# Reading a minibinder's interface, substitution by substitution

The target, PTS sugar transporter subunit IIA from Micrococcales: MARSVLEVVAPFPGTIVPLADVPDPVYAGGVVGPGIAVQPDLTDGALVVTAPCDGLVHALLPHAVMVVAEAGRSVLVHLGVRLETLGHVAAHAAVGDRVRTGEPLLSWSVGEADGGPDRLASPVVALQGSVSAVLAVAEAGDRVVRGQPLLFWS

The starting binder, 83 residues long: DLPPNAAALLSPDHPESTIEVLGYTFKAELKENGNVVVTSEEDGASVEVADREVKRYKANGKDYIADDFVLDDGLYILVLRLD

In silico complex, binder last:
């Protein structure tokens, strides 16, 4: 049975950082899957993280959320990389919830003690997706708004 | 095409999760030694996976690959997929 193309959208506004450029070798090495990072706009030190796709909330941790879309495609959003303190994170969803794109999952009030803005780049990853099946449609350095397409996963 | 996969996200403060692949349920448990144990609830078959270790194991009559990625911030990404 053919599956539809999954659109993965920006879970918050910000600036596109190539996944290879995030300061965490697990993400930068691509071993978890292909993806992109978004350095969030934090004009008042906080943001709401919304569902990047339709699916089931399979994991909801203070620093990461995973939504499992149709045909078992798992999309991971990780809040920053290598942060020493995460700040304050509040959940708006629970494991087992079915969500639609744009639905609030987490609120993140960023801790201000960490090692600069490049650690705020937050991976959006197609877990174990093949490179040939995942197309990144946002370019490095682009500004994106919430809900703007980042990846298409065939 | 790639077969269905599933992942569990774990941390020391959230050391247990369940995952489903093809209707089978697995428990993923973070151990004190830093490894993740994956156990099939249906037949009890288990495997223990270290950071960046790729483990094959059989459960429920099917062959799986289990892999674990440990991040510096304490997130564990345990992936289970059909072989």
């Amino acid at each position: 049975m053919a599956r539809s193309v999954l659109e993965v959208v920006a879970p918050f506004p910000g600036t596109i950082v190539p996944l290879a450029d995030v300061p965490d070798p697990v993400y930068a090495g691509g071993v978890v899957g292909p993806g992109i990072a978004v350095q969030p706009d934090l004009t008042d030190g906080a943001l709401v993280v919304t569902a990047p796709c339709d699916g089931l909330v399979h994991a909801l941790l203070p620093h990461a959320v995973m939504v499992v879309a149709e045909a078992g495609r798992s999309v991971l959003v990780h809040l920053g990389v290598r942060l020493e303190t995460l700040g304050h994170v509040a959940a708006h969803a629970a494991v087992g919830d079915r969500v639609r794109t744009g639905e609030p999952l987490l609120s993140w009030s960023v801790g201000e003690a960490d090692g600069g803005p490049d650690r705020l780049a937050s991976p959006v990853v197609a877990l174990q997706g093949s490179v040939s099946a995942v197309l990144a449609v946002a370019e490095a350095g682009d500004r994106v708004v919430r809900g703007q397409p980042l990846l298409f996963w065939s | 095409d790639l077969p269905p996969n599933a992942a569990a996200l774990l941390s020391p403060d959230h050391p247990e999760s369940t995952i489903e692949v093809l209707g089978y349920t697995f428990k993923a448990e973070l151990k004190e030694n830093g490894n993740v144990v994956v156990t099939s609830e249906e037949d009890g078959a288990s495997v223990e996976v270290a950071d960046r270790e790729v483990k094959r194991y059989k459960a429920n009559g099917k062959d799986y690959i289990a892999d674990d990625f440990v991040l510096d911030d304490g997130l564990y990404i345990l992936v289970l997929r059909l072989d």

The target's site combines a largely hydrophobic strand surface (A59, L61, M66, L76), a neighbouring greasy patch (V26, Y27, V32) and polar residues such as H58, H78 and R82. Each design alters the working design, the best binder so far, and is compared with it. However plausible they look, all structures and binding effects here are computed, not measured.

## 1. A7→Y and I77→F

Problem: Binder A7 touches target M66 and makes a backbone hydrogen bond to H58, while binder I77 rests on target V32. With A7→Y and I77→F, is the binder predicted to lose grip?

Solution: Yes, its modelled grip loosens. Both rings reach target L127, but the binder's hydrogen bonds to H58 disappear. The added bulk may unseat it, though neither substitution can be blamed individually.

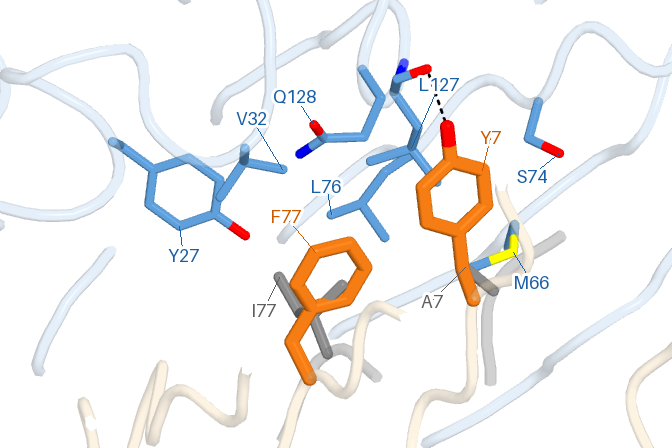
A7→Y and I77→F near target V32, M66 and L127, with old side chains gray, new ones orange and target residues blue. In every panel, a dashed line is a polar contact in that particular model; the discussion ignores those that don't recur across predictions.

## 2. E20→Y

Problem: Binder E20, on the second strand, has no steady target contact. Would E20→Y be expected to bind less well?

Solution: Yes, far less well. No reliable pose emerges, and the contacts don't explain why.

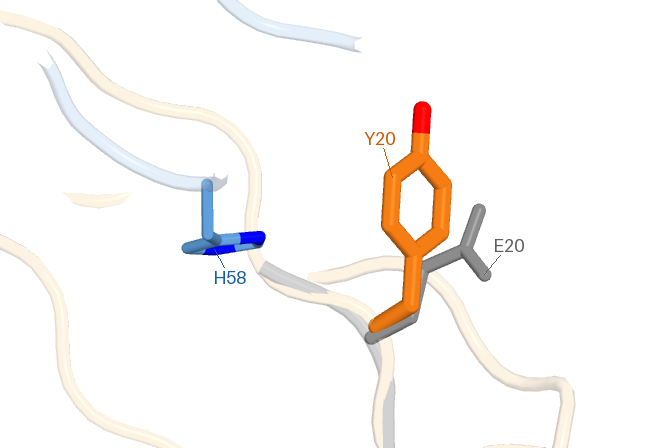
E20→Y, overlaid on the earlier pose, near target H58.

## 3. P3→V

Problem: Binder P3 sits in the opening loop, without lasting target contact. What's the call on P3→V: keep, cut or indifferent?

Solution: Keep; predicted binding improves, and V3 joins the working design. Valine makes no steady contact either, so any benefit is probably indirect.

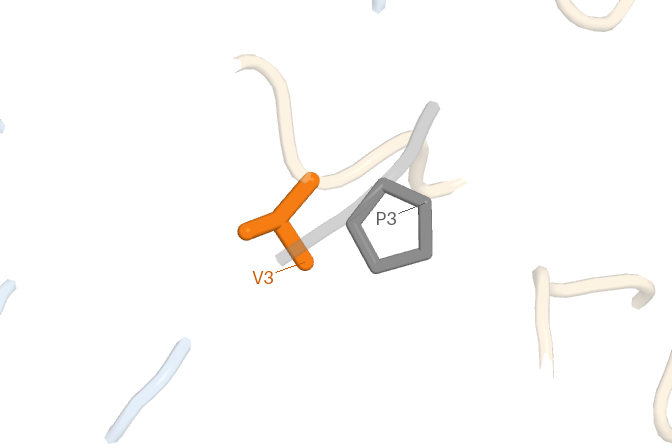
P3→V, with no target residue close enough to draw.

## 4. N5→E

Problem: Binder N5, on the first strand, makes a backbone hydrogen bond to target S74. Does N5→E reduce the predicted hold?

Solution: Yes, severely. The model finds no convincing placement, leaving no contacts to interpret.

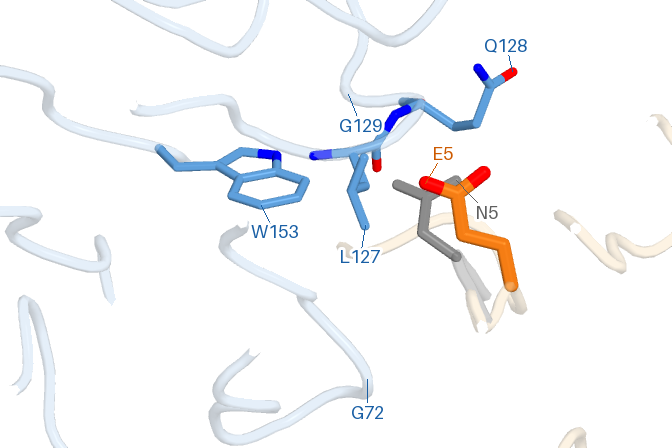
N5→E, overlaid on the earlier pose, near target G72, L127 and Q128.

## 5. N5→S

Problem: N5→S puts a smaller, neutral residue at that same position beside target S74. Would the modelled grip loosen?

Solution: No, it stays about the same, and N5 remains. Serine only brushes target Q128, suggesting that the S74 hydrogen bond is dispensable.

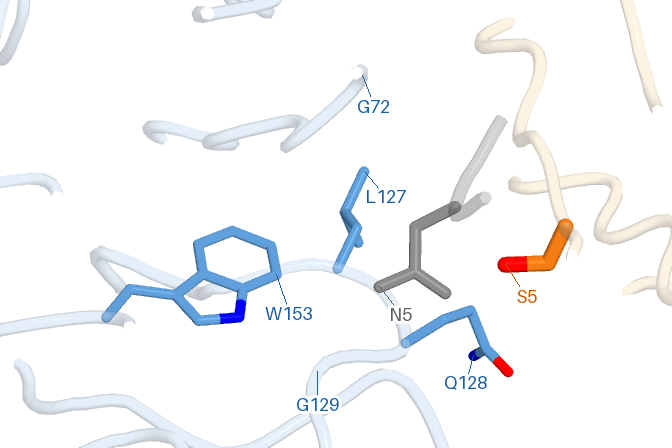
N5→S near target G72, L127 and Q128.

## 6. A7→V and D72→P

Problem: Binder A7 lies against target M66, and binder D72 forms a salt bridge with target R82. Would A7→V with D72→P be predicted to bind less well?

Solution: No, it is predicted to bind better, and both enter the working design. The pose shifts. V7 packs against target M66 and S74, its backbone bonding to H58, while P72 nestles among target D24, Y27, H78, V81 and R82. Broader packing plausibly outweighs the lost salt bridge, but the credit can't be divided.

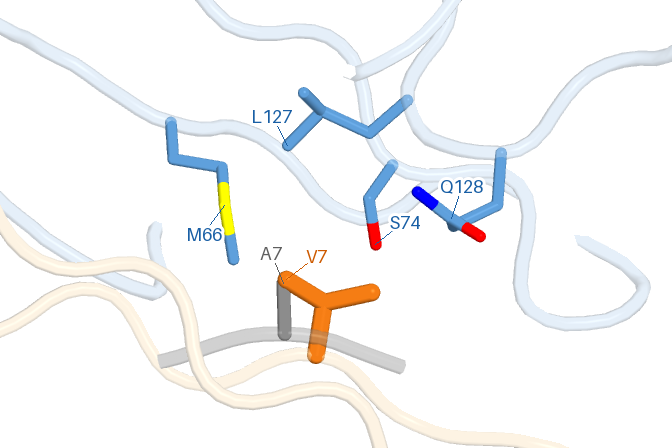
A7→V near target M66, S74, L127 and Q128.

## 7. L71→I

Problem: Binder L71, on the seventh strand, covers target V26, Y27 and V32. Keep, cut or indifferent on L71→I?

Solution: Indifferent; predicted binding is flat, so L71 stays. Isoleucine retains only target Y27, but its similar size and greasiness may suffice.

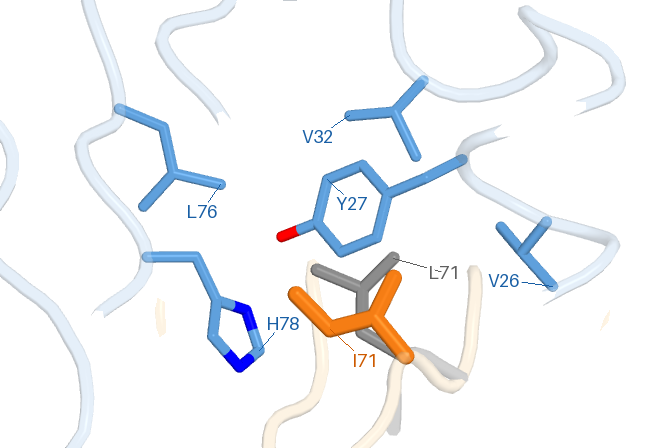
L71→I near target V26, Y27 and V32.

## 8. L9→K

Problem: Binder L9, on the first strand, sits against target A59, L61, M66 and L76. Does L9→K weaken the computed hold?

Solution: Yes, drastically, and no dependable pose remains. Burying a charge against this hydrophobic surface is probably too costly.

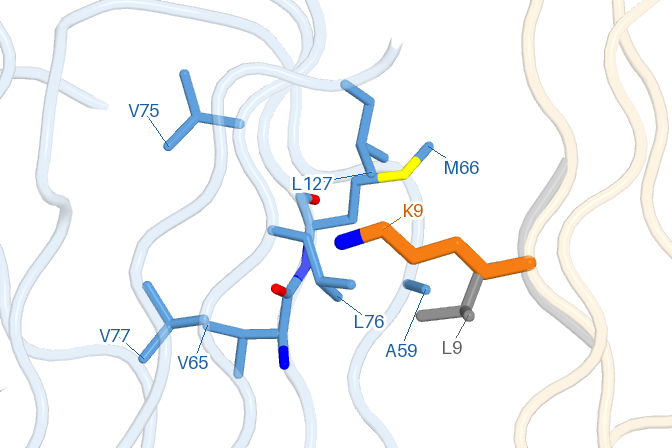
L9→K, overlaid on the earlier pose, near target A59, M66 and L76.

## 9. L9→Q and L71→Q

Problem: Binder L9 meets the target's M66 surface, and binder L71 its Y27 patch. With L9→Q and L71→Q, would the predicted grip slip?

Solution: Yes, badly, with no credible pose. Polar amides likely suit these greasy surfaces poorly, though this design can't separate their effects.

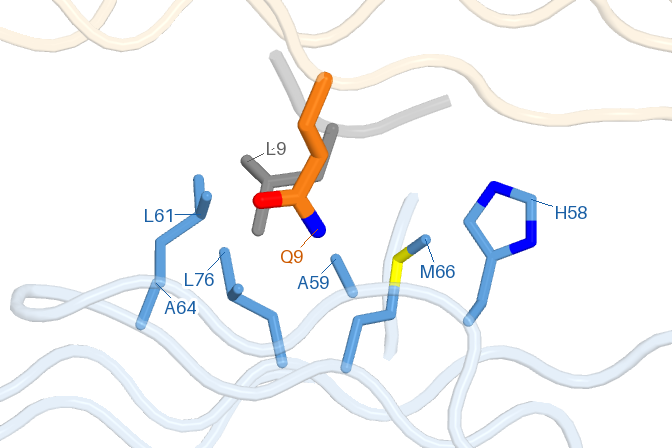
L9→Q near target A59, L61, M66 and L76.

## 10. P72→G and D73→P

Problem: Binder P72 packs around target Y27 and R82. Next door in a loop, binder D73 hydrogen-bonds to target H78 and the R82 backbone. Would P72→G with D73→P be expected to bind less well?

Solution: Yes, much less well. G72 only grazes target D24 and R82, and P73 scarcely reaches H63. Packing and hydrogen bonds vanish together, so either loss could be responsible.

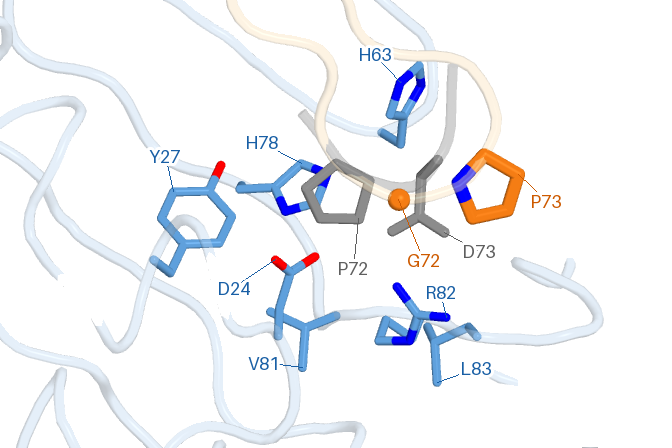
P72→G and D73→P near target D24, Y27, H63, H78 and R82.

## 11. L2→E

Problem: Binder L2, in the opening loop, has no regular partner on the target. Is L2→E a keep, a cut or indifferent?

Solution: Indifferent; computed binding hardly moves, and L2 stays. Glutamate gains a salt bridge with target R3 and a hydrogen bond to the S130 backbone, but such peripheral bonds may barely repay the water they displace.

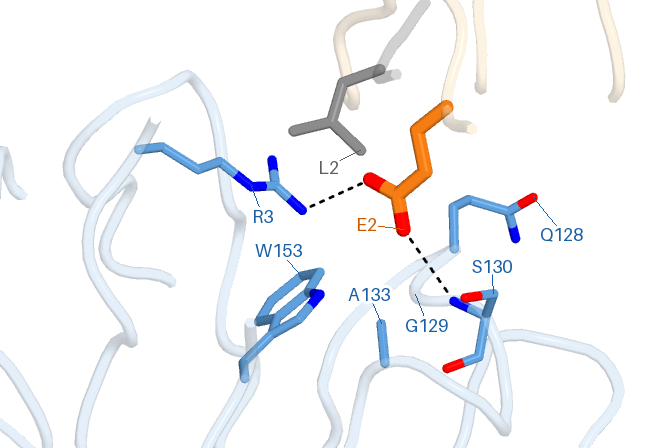
L2→E near target R3 and S130.

## 12. L71→A

Problem: L71→A shortens the binder side chain covering target V26, Y27 and V32. Does it reduce the predicted hold?

Solution: Yes, greatly. Alanine hardly reaches target V26 and Y27, the pose shifts, and binder L9 loses target L61 and L76. Bulk at 71 seems to help seat the wider interface.

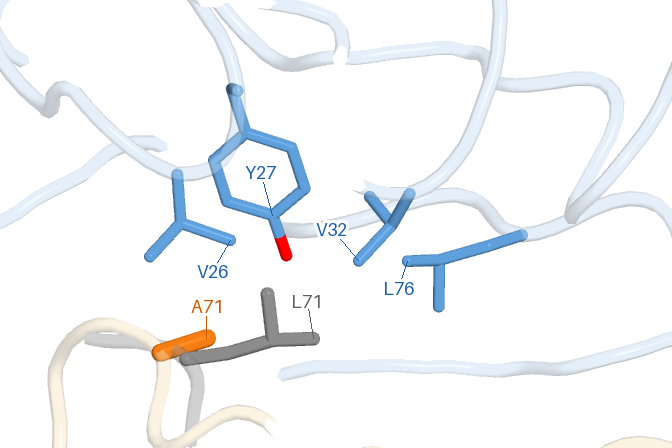
L71→A near target V26, Y27 and V32.

## 13. L9→F and R81→E

Problem: Binder L9 packs into the target's M66 surface, while binder R81, on the eighth strand, just skims target Q128. Would L9→F with R81→E cost modelled grip?

Solution: Yes, a great deal, and no trustworthy pose appears. The ring may be too large, but the charge reversal could equally be at fault.

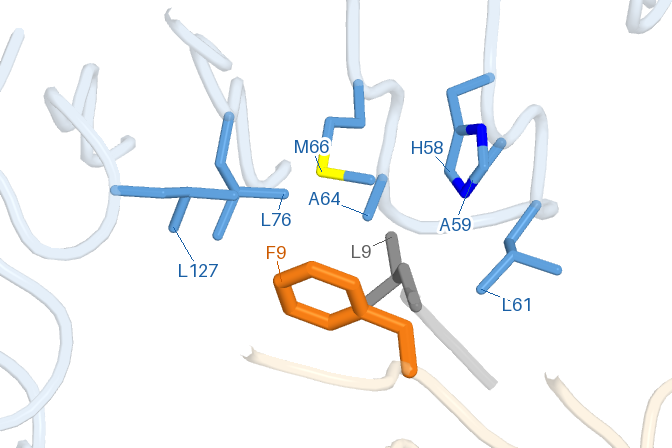
L9→F near target A59, L61, M66 and L76.

## 14. S11→D

Problem: Binder S11, in a loop, lightly touches target L61. Would S11→D be predicted to bind less well?

Solution: Yes, less well. Aspartate merely brushes target L61, P62 and H63, while binder L9 loses L61 and binder S17 its hydrogen bond to target H58. A charge bordering the hydrophobic surface may disturb the fit.

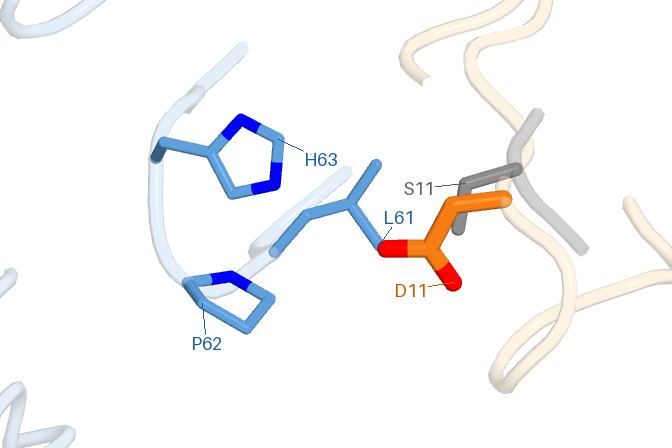
S11→D near target L61, P62 and H63.

## 15. L71→Q

Problem: L71→Q now comes alone, replacing the leucine on target V26, Y27 and V32. Keep, cut or indifferent?

Solution: Cut; predicted binding worsens sharply. The pose shifts, and glutamine leaves the patch to hydrogen-bond with target D24 and touch H78. Alongside the isoleucine and alanine results, this suggests that position 71 needs both bulk and hydrophobicity.

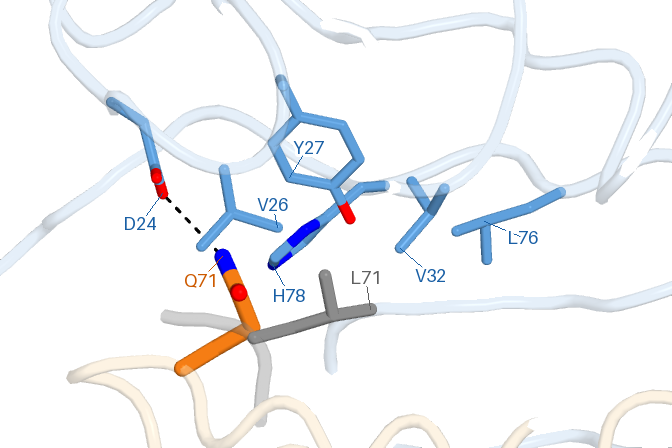
L71→Q near target D24, V26, Y27, V32 and H78.

## 16. N5→E

Problem: In the current working design, binder N5 only grazes target G72. Does N5→E reduce the computed hold here?

Solution: No, the predicted hold becomes firmer, and E5 joins the working design. It barely reaches target Q128, while binder V3 gains contact with target A71, which hardly explains the gain. The same substitution fared far worse in design 4, before V7 and P72 arrived, so its effect apparently depends on context.

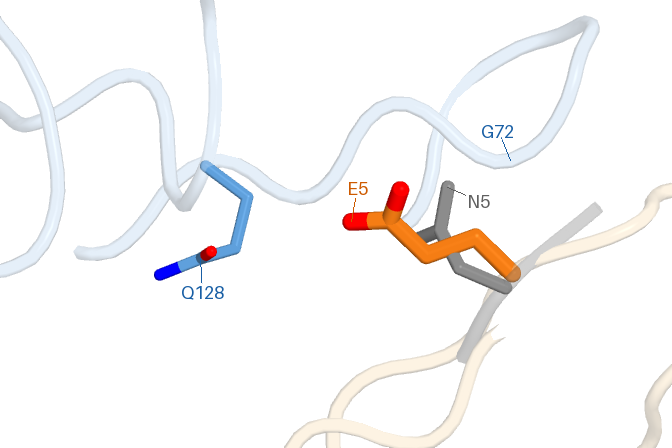
N5→E near target G72 and Q128.

## 17. D73→E

Problem: Binder D73 hydrogen-bonds to target H63, H78 and the R82 backbone. With D73→E, would the predicted grip loosen?

Solution: Yes, it loosens, and D73 stays. Glutamate keeps those bonds and adds one to the target's L83 backbone, yet binder L9 loses target L76. The longer side chain may nudge the binder off its hydrophobic seat.

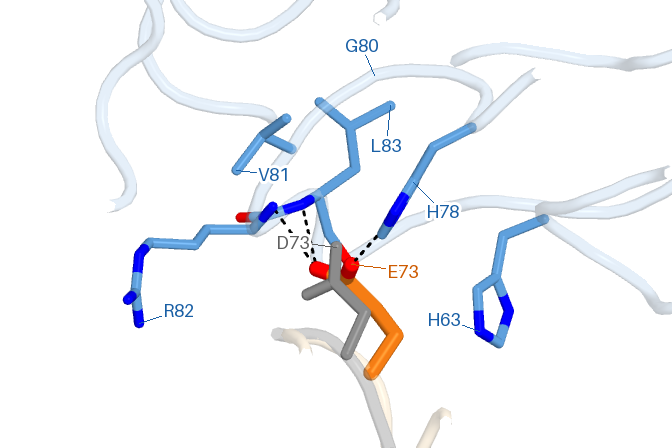
D73→E near target H63, H78, R82 and L83.

## What this target wants

The best design is number 16, carrying P3→V, N5→E, A7→V and D72→P: DLVPEAVALLSPDHPESTIEVLGYTFKAELKENGNVVVTSEEDGASVEVADREVKRYKANGKDYIADDFVLPDGLYILVLRLD

Its modelled interface is confident, and it is predicted to bind far better than the starting binder.

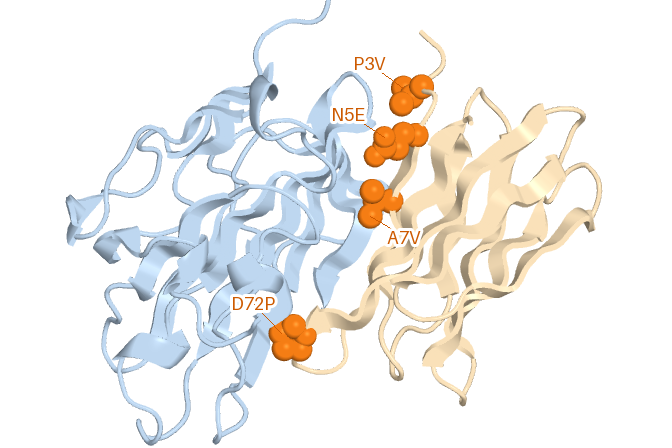
The final complex, with the target pale blue, the binder pale orange and side chains that differ from the start as orange spheres.

The predictions favor two aliphatic anchors on the binder: leucine at 9, against target A59, L61, M66 and L76, and leucine or isoleucine at 71, on the target's Y27 patch. They also favor compact V7 and P72, introduced together, and the short aspartate at 73 beside target H78 and R82. Binder F69 on target V31 and V32, and binder L75 on target H63, A64 and H78, add packing, though neither was varied. V3 and E5 help for unclear reasons, E5 only in the later background.

The predictions argue against lysine at 9, a small or polar residue at 71, aspartate at 11, tyrosine at 20, and aromatics at 7 and 77 together. Extra polar contacts alone are no sign of progress: here they appear to count for less than keeping both anchors seated.